Target, the thiamine biosynthesis protein ThiS from Synergistota: MIRLKIRPEYADLYGVDESSVLMPSAGETIRDYVVRSGIGKEENILPVVNNRTKPWNYSFSEGDVLEIYPMAASG

Starting antibody Fv (H: marks heavy-chain and L: light-chain residues, numbered sequentially along each chain; target residues have no prefix): VH: QVQLQQSGAELVKPGASVKLSCKASGYSFTDDLANWVRQRPEQGLEWIGWIEPDTGLIQYNEKFKGKATLTTDTSSSTAYMQLSRLTSEDSAVYFCARLDLESNTYYWGQGTLVTVSA VL: DIVMTQSPATLSVTPGDRVSLSCRASQSINDNLHWYQQKSHESPRLLIKYADELLSGIPSRFSGSGSGSDFTLSINSVEPEDVGVYYCQNDLMGLITFGAGTKLELK

The two are predicted to dock like this:
Amino acid sequence: MIRLKIRPEYADLYGVDESSVLMPSAGETIRDYVVRSGIGKEENILPVVNNRTKPWNYSFSEGDVLEIYPMAASG
Amino acid sequence: QVQLQQSGAELVKPGASVKLSCKASGYSFTDDLANWVRQRPEQGLEWIGWIEPDTGLIQYNEKFKGKATLTTDTSSSTAYMQLSRLTSEDSAVYFCARLDLESNTYYWGQGTLVTVSA
Amino acid sequence: DIVMTQSPATLSVTPGDRVSLSCRASQSINDNLHWYQQKSHESPRLLIKYADELLSGIPSRFSGSGSGSDFTLSINSVEPEDVGVYYCQNDLMGLITFGAGTKLELK
């Protein structure tokens, strides 16, 4: 099972939360997940897995915690 | 062996622009964040920004927005930083520091000295 | 911005001393804290990543501890070659800030 945490900063900016999006699956890449999930656009997201920034082609492993940070508002 | 090779020292006049480069070699990166850091004489480290070559996404320190412009050439594993409208306050050593997203390890270049002198 | 506060600003030591350098973040940064050594006229050298992970090739006399907002770099027996400036670095949210550094010098 992959856990999803959408940071409040992201949720406030884009009006989404964990209940409003599809969940990630093991073996799926971050990019493929973001495309299908309703969570937002790649350019607005800094993806963090298990407290480490990961590349967009990273494939989820069972037990991963995906956190969605915004790219900085002024960035 | 990971090596980050930065371009050579620059001696320029106020008002000019310079374009610095940082090339990774010694193995294939899969993905990284190419950071730039300034160190003025006898001072600490100041983060300028990063560019992600894979996506073209950029994060700037607000202090350097408008001063620094980050670009990349992904085919050559080279990151670039252009510094514009230089003043004496821009005289510093500029480092690249590339974060390998696979190992989550920072690798640093040797630095490029930029001297802005009338 | 997350402010990183290092103390002391300067630390004068005798070889063989055990020393601790402090780095405090203005808010929790989890373990997103890295330590560097910079010797005169050199690039920063990554010593420790993620608070306590010692890099390959770094002497075992160096260690790191802490999480959240309070972090420590320890040198259990200082050697003359350890002279330099030590910086802590935050990278939480992909936003990088450095502490002002601690200068380690011999008495």

All structures and changes in binding described here come from computation, and none has been measured.

## Design 1: H:L57H

In the starting design, H:Leu57 of CDR-H2 rests against Glu43 in a target helix. Replacing it with histidine is predicted to stabilize the complex greatly, and this design becomes the incumbent. H:His57 reaches both Glu42 and Glu43, while nearby H:Gln59 gains contact with Met71 and a hydrogen bond to the Ala72 backbone. A polar ring probably suits the acidic surface better than leucine does, and the new H:Gln59 contacts may add to the gain.

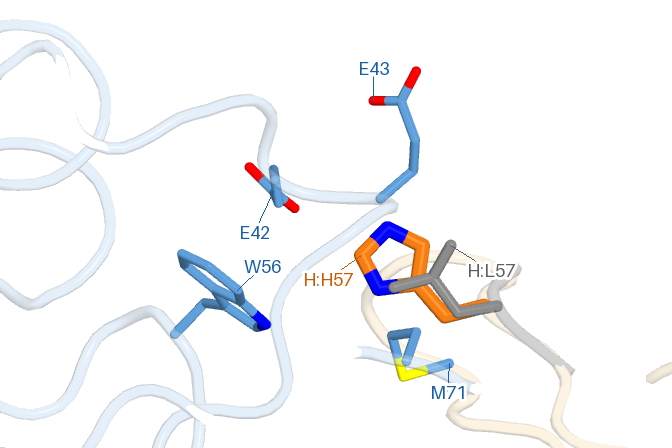
H:L57H beside Glu42, Glu43, Trp56 and Met71, with the old side chain in gray, the new one in orange and target residues in blue. These views use one predicted model apiece and draw its polar contacts as dashes; the text follows the consensus of the predictions, so the two can differ.

## Design 2: L:L92F+L:I96L

Both mutations fall in CDR-L3, where L:Leu92 only grazes Tyr69 on a target strand and L:Ile96 has no lasting contact with the target. Together they are predicted to stabilize the complex, and both are carried forward. L:Phe92 now lies against Tyr69, while L:Leu96 still makes no persistent contact. Aromatic packing is a plausible explanation, but neither mutation is tested alone, so the credit belongs to the pair.

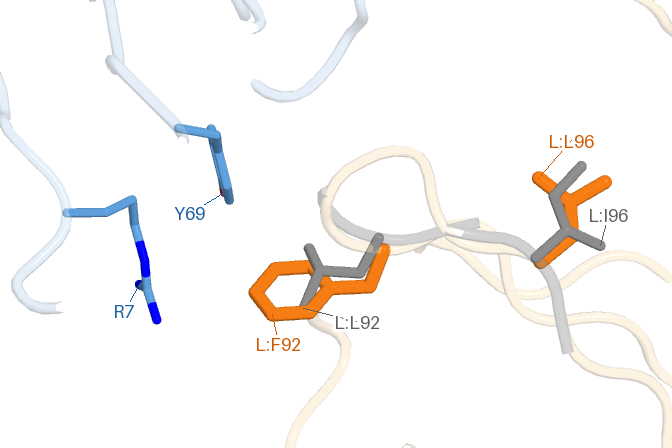
L:L92F+L:I96L, shown with target residues Arg7 and Tyr69.

## Design 3: L:D31S

L:Asp31 in CDR-L1 forms a salt bridge with Arg52 in a target loop. Serine here is predicted to destabilize the complex severely, so the incumbent stays. The variant cannot be placed reliably on the target, which leaves its contacts unknown. The likely cause is that a short, neutral hydroxyl cannot replace a carboxylate paired with arginine.

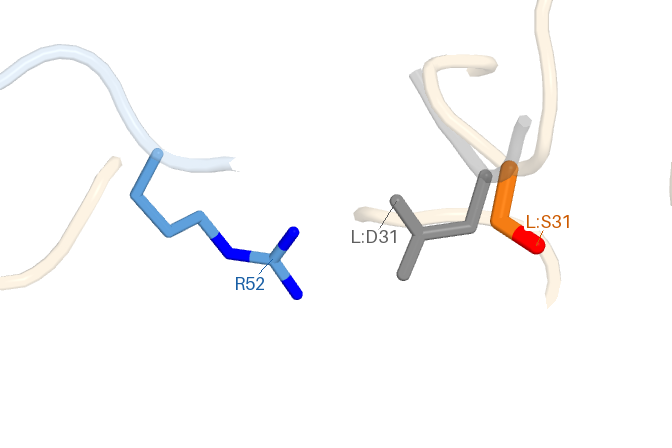
L:D31S laid onto the earlier design's pose, next to Arg52.

## Design 4: H:W50Y

This mutation puts tyrosine in place of H:Trp50, a CDR-H2 residue that covers Leu46 and Met71. The change is predicted to destabilize the complex strongly and is dropped. No dependable binding arrangement emerges. Tyrosine is smaller and ends in a polar group, so it probably covers these hydrophobic side chains less well than the broad indole ring.

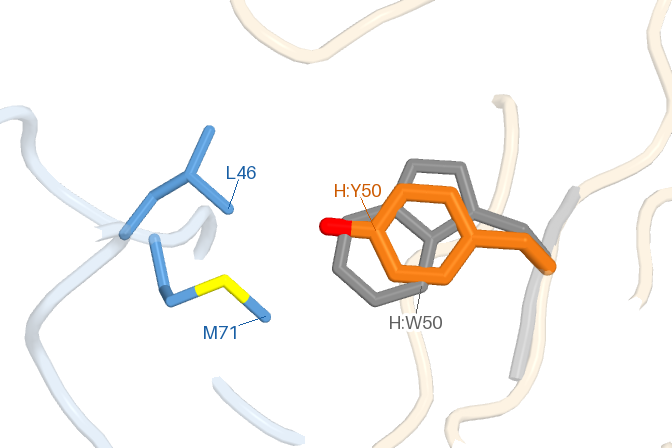
H:W50Y superimposed on the earlier design's pose, with Leu46 and Met71.

## Design 5: L:N30H

L:Asn30 in CDR-L1 just brushes the target's Asn51. With histidine in its place, predicted stability is essentially unchanged, and the incumbent is kept. L:His30 makes the same glancing contact, suggesting that this position lies at the rim of the interface and contributes little with either residue.

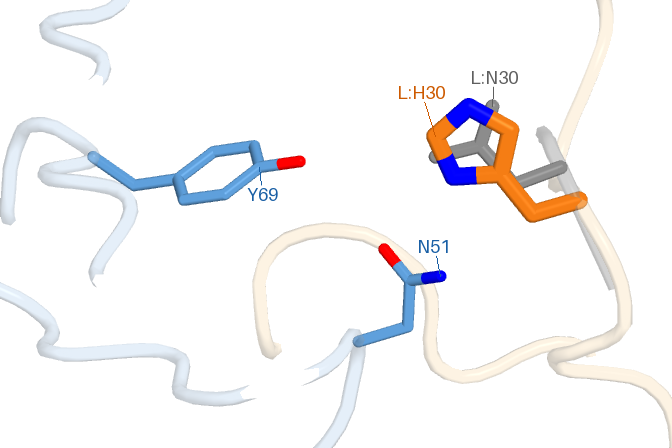
L:N30H near target residues Asn51 and Tyr69.

## Design 6: H:L101K+L:Y50F

H:Leu101 in CDR-H3 sits on Thr53 and Pro55, and L:Tyr50 in CDR-L2 lies against Arg52. Changing them to lysine and phenylalanine is predicted to destabilize the complex greatly, and the pair is discarded. L:Phe50 keeps the Arg52 contact, while H:Lys101 touches Lys54 as well as Thr53 and Pro55. A positive charge may be unwelcome on a loop that already carries Arg52 and Lys54, though this design alone cannot separate the two mutations.

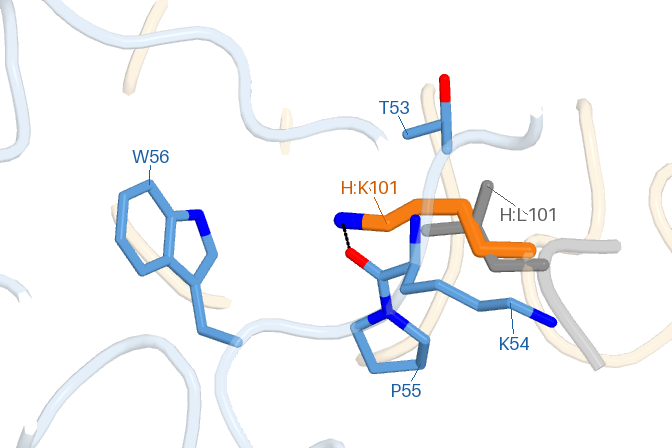
The H:L101K mutation, with Thr53, Lys54, Pro55 and Trp56 of the target.

## Design 7: L:M93I

In the incumbent, L:Met93 of CDR-L3 touches both Glu9 and Tyr69. Isoleucine at this position is predicted to destabilize the complex and is not adopted. L:Ile93 holds on to Tyr69 but loses Glu9. Methionine's long, flexible chain can probably span a distance that the shorter, branched isoleucine cannot.

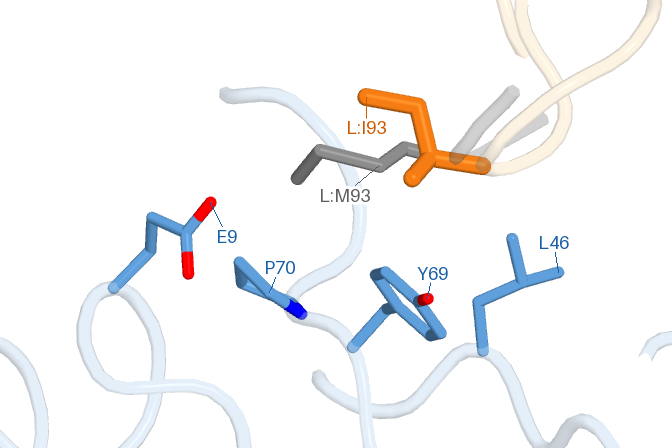
L:M93I among target residues Glu9, Leu46, Tyr69 and Pro70.

## Design 8: L:Y50F

Here L:Tyr50, which lies against Arg52, becomes phenylalanine with no accompanying mutation. The predicted stability of the complex stays about the same, and the incumbent keeps its tyrosine. L:Phe50 still meets Arg52, so the hydroxyl appears dispensable. This also points to H:L101K as the main source of the loss in design 6.

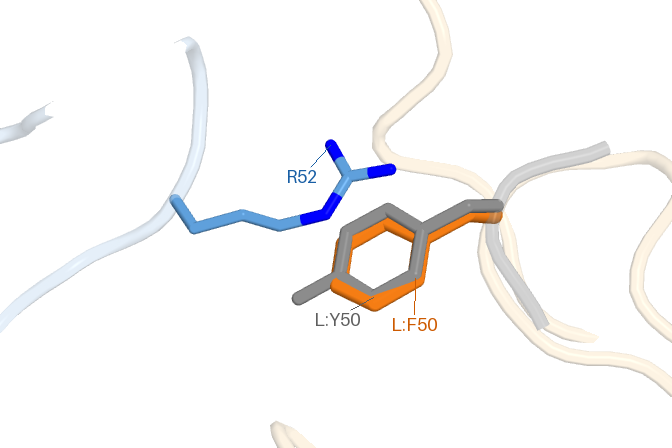
L:Y50F beside the target's Arg52.

## Design 9: L:Y50T

The same Arg52 partner, L:Tyr50, is now changed to threonine. A large destabilization of the complex is predicted, and the mutation is rejected. The modelling finds no trustworthy position for this variant on the target. Since phenylalanine is tolerated, the missing ring is the likely problem: an aromatic face can stack against arginine's flat, charged end, and threonine has no such surface.

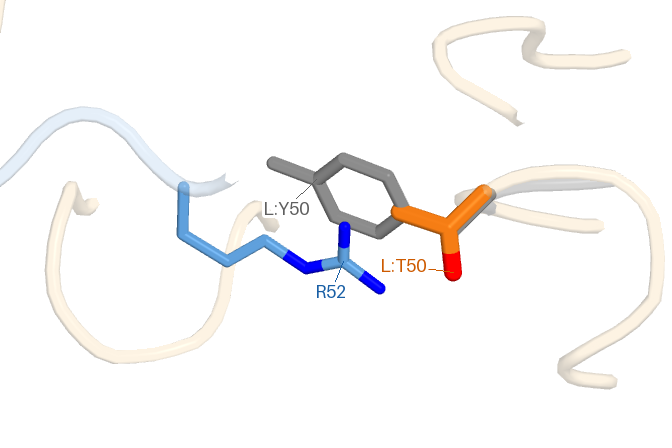
L:Y50T placed on the earlier design's pose, with Arg52.

## Design 10: H:P53A

H:Pro53 lies in CDR-H2 and has no sustained contact with the target. Mutating it to alanine is predicted to stabilize the complex, making this the new incumbent. H:Ala53 also stays clear of the target, and neighboring H:Asp54 loses its salt bridge to Arg31, so the contacts do not explain the gain. One possibility is that removing proline's backbone constraint lets the loop settle more comfortably.

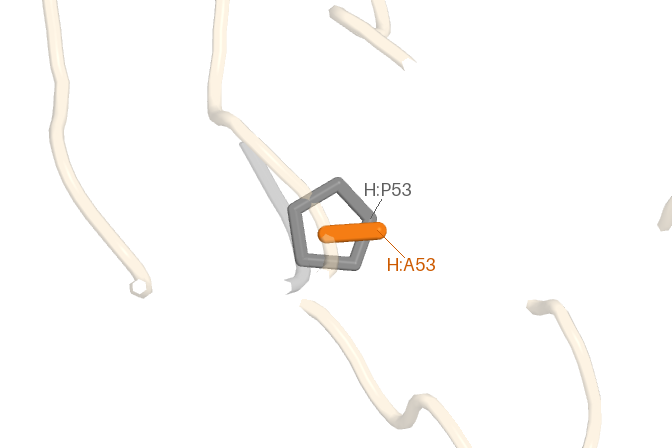
H:P53A, with no target residue close enough to be drawn.

## Design 11: H:L101F

Phenylalanine replaces H:Leu101, the CDR-H3 residue resting on Thr53 and Pro55. This is predicted to destabilize the complex, so leucine stays. H:Phe101 keeps both contacts and adds Lys54, but H:Asn104 loses its hydrogen bonds to Lys54 and the Thr53 backbone. The larger ring may crowd the site and shift CDR-H3 against the target loop.

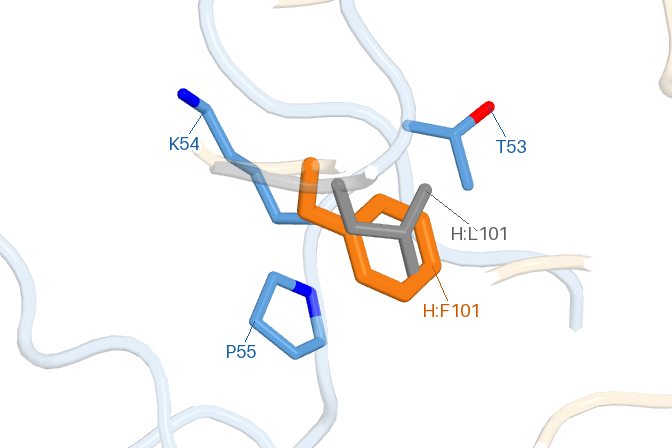
H:L101F against Thr53, Lys54 and Pro55.

## Design 12: H:H57N

H:His57, which touches Glu42 and Glu43, is changed to asparagine. The prediction shows no clear change in stability, and histidine is retained. H:Asn57 trades the histidine's packing for a hydrogen bond to the Glu42 backbone. Elsewhere, the salt bridge from H:Asp54 to Arg31 returns, H:Thr55 meets Glu42 and H:Leu101 meets Lys54. The two polar residues seem to be comparable ways of engaging this acidic patch.

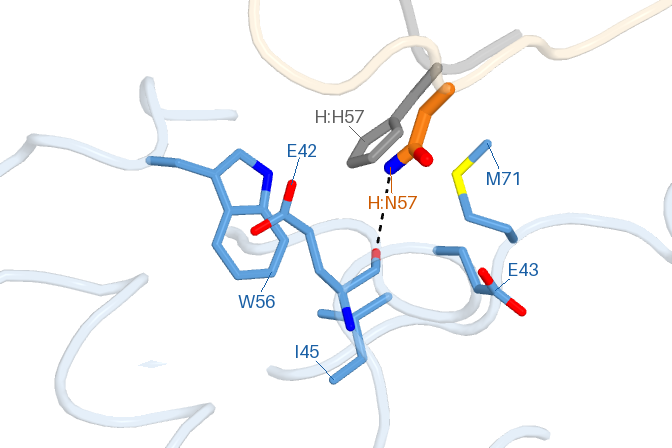
H:H57N with target residues Glu42, Glu43, Ile45, Trp56 and Met71.

## Design 13: L:Y50N

Asparagine now takes the place of L:Tyr50 against Arg52. The mutation is predicted to destabilize the complex, though less than threonine at this position, and is left behind. L:Asn50 still touches Arg52, but the hydrogen bonds from H:Asn104 to Lys54 and the Thr53 backbone disappear. A small, flat amide may be only a partial substitute for the ring that tyrosine and phenylalanine share.

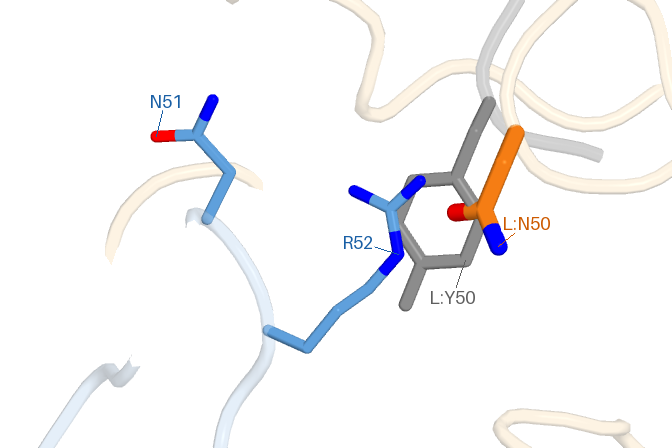
L:Y50N next to the target's Asn51 and Arg52.

## Design 14: H:N104D

H:Asn104 in CDR-H3 leans on Arg52 and forms hydrogen bonds with Lys54 and the Thr53 backbone. Aspartate leaves predicted stability roughly level, so the incumbent stands. H:Asp104 keeps the Arg52 contact but loses the hydrogen bonds. Attraction to the basic loop may offset that loss, although no salt bridge appears. Alternatively, these bonds may contribute little, in which case their disappearance would not account for designs 11 and 13.

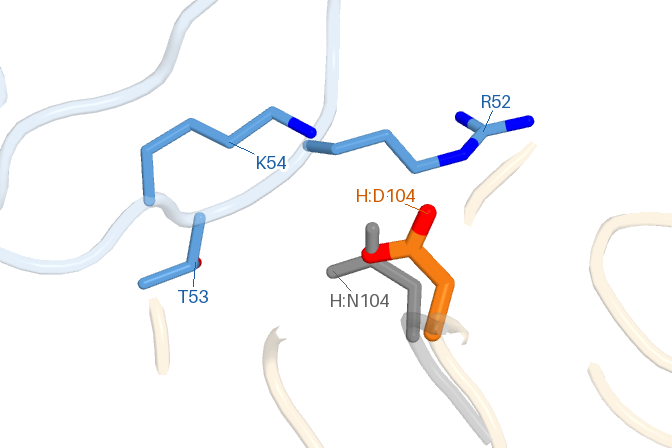
H:N104D alongside Arg52, Thr53 and Lys54.

## Design 15: H:L101I

This design exchanges H:Leu101, which contacts Thr53 and Pro55, for its isomer isoleucine. The complex is predicted to be greatly destabilized, and leucine again remains. The variant has no well-defined placement on the target. Isoleucine matches leucine in size and hydrophobicity but branches closer to the backbone. Taken with the lysine and phenylalanine results, this suggests that the site selects for leucine's particular shape.

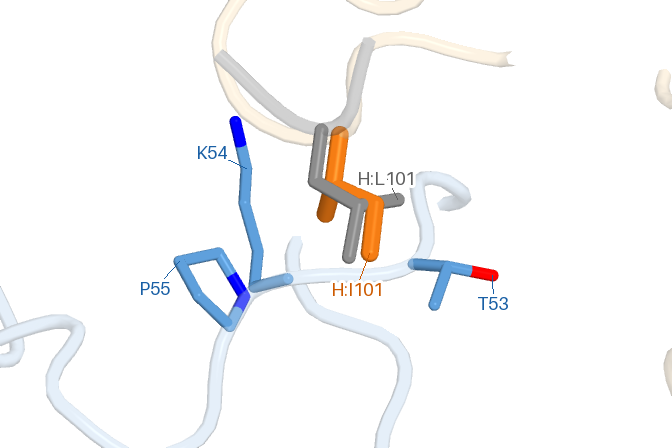
H:L101I overlaid on the earlier design's pose, with Thr53, Lys54 and Pro55.

## Design 16: H:H57M+H:I58Y

In CDR-H2, H:His57 contacts Glu42 and Glu43, while H:Ile58 only skims Met71. Methionine and tyrosine at these positions are predicted to destabilize the complex sharply, and neither is kept. H:Met57 touches both glutamates and Met71, H:Tyr58 lies against the C-terminal Gly75 and hydrogen-bonds to its backbone, and H:Asp54 regains its salt bridge to Arg31. These added contacts do not explain the loss. A nonpolar residue beside the glutamates may be unfavorable, as leucine appears to be, but the tyrosine could equally be responsible.

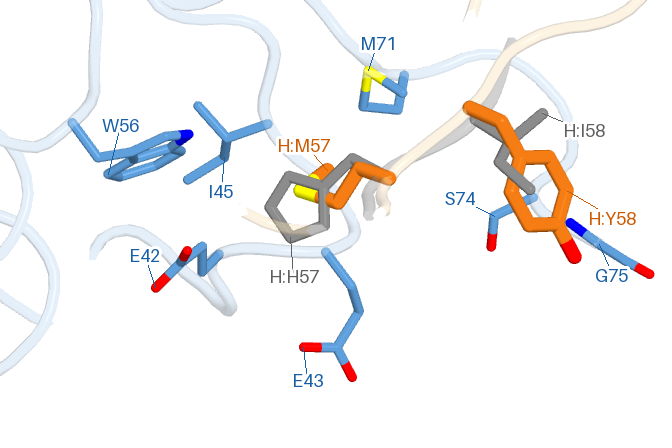
H:H57M+H:I58Y with Glu42, Glu43, Ile45, Trp56, Met71, Ser74 and Gly75 of the target.

## The final design

The best design overall is design 10, which carries H:P53A+H:L57H+L:L92F+L:I96L. It is predicted to form a far more stable complex than the starting antibody, and its interface is modelled with confidence.

Final sequence: VH: QVQLQQSGAELVKPGASVKLSCKASGYSFTDDLANWVRQRPEQGLEWIGWIEADTGHIQYNEKFKGKATLTTDTSSSTAYMQLSRLTSEDSAVYFCARLDLESNTYYWGQGTLVTVSA VL: DIVMTQSPATLSVTPGDRVSLSCRASQSINDNLHWYQQKSHESPRLLIKYADELLSGIPSRFSGSGSGSDFTLSINSVEPEDVGVYYCQNDFMGLLTFGAGTKLELK

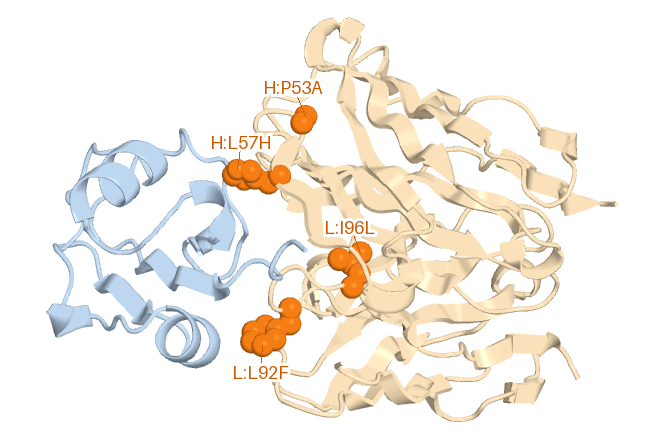
The whole final complex, with the target in pale blue, the binder in pale orange and the side chains that differ from the start as orange spheres.

## What ThiS wants from a binder

On the loop from Arg52 to Pro55, the predictions favor surrounding Arg52 with acidic and aromatic side chains. L:Asp31 and L:Glu53 supply salt bridges, though only the former is tested, and L:50 does best with tyrosine or phenylalanine. Against Thr53 and Pro55, leucine is preferred at H:101, while H:104 accepts asparagine or aspartate.

On the hydrophobic surface, the predictions favor tryptophan at H:50 over Leu46 and Met71, and methionine at L:93, which reaches Glu9, Tyr69 and Pro70 in the final model. L:Phe92 on Tyr69 is favored as part of a pair with L:Leu96. Beside Glu42 and Glu43, H:57 does best with a polar residue, histidine or asparagine. Alanine is preferred to proline at H:53, even though it makes no direct contact.

The predictions argue against removing the charge at L:31, removing the ring at L:50, shrinking H:Trp50 or L:Met93, and placing isoleucine, phenylalanine or, probably, lysine at H:101. They also disfavor H:H57M+H:I58Y. Extra contacts alone are a poor guide to predicted stability: the salt bridge to Arg31 is absent from the best design and returns in variants that fare no better.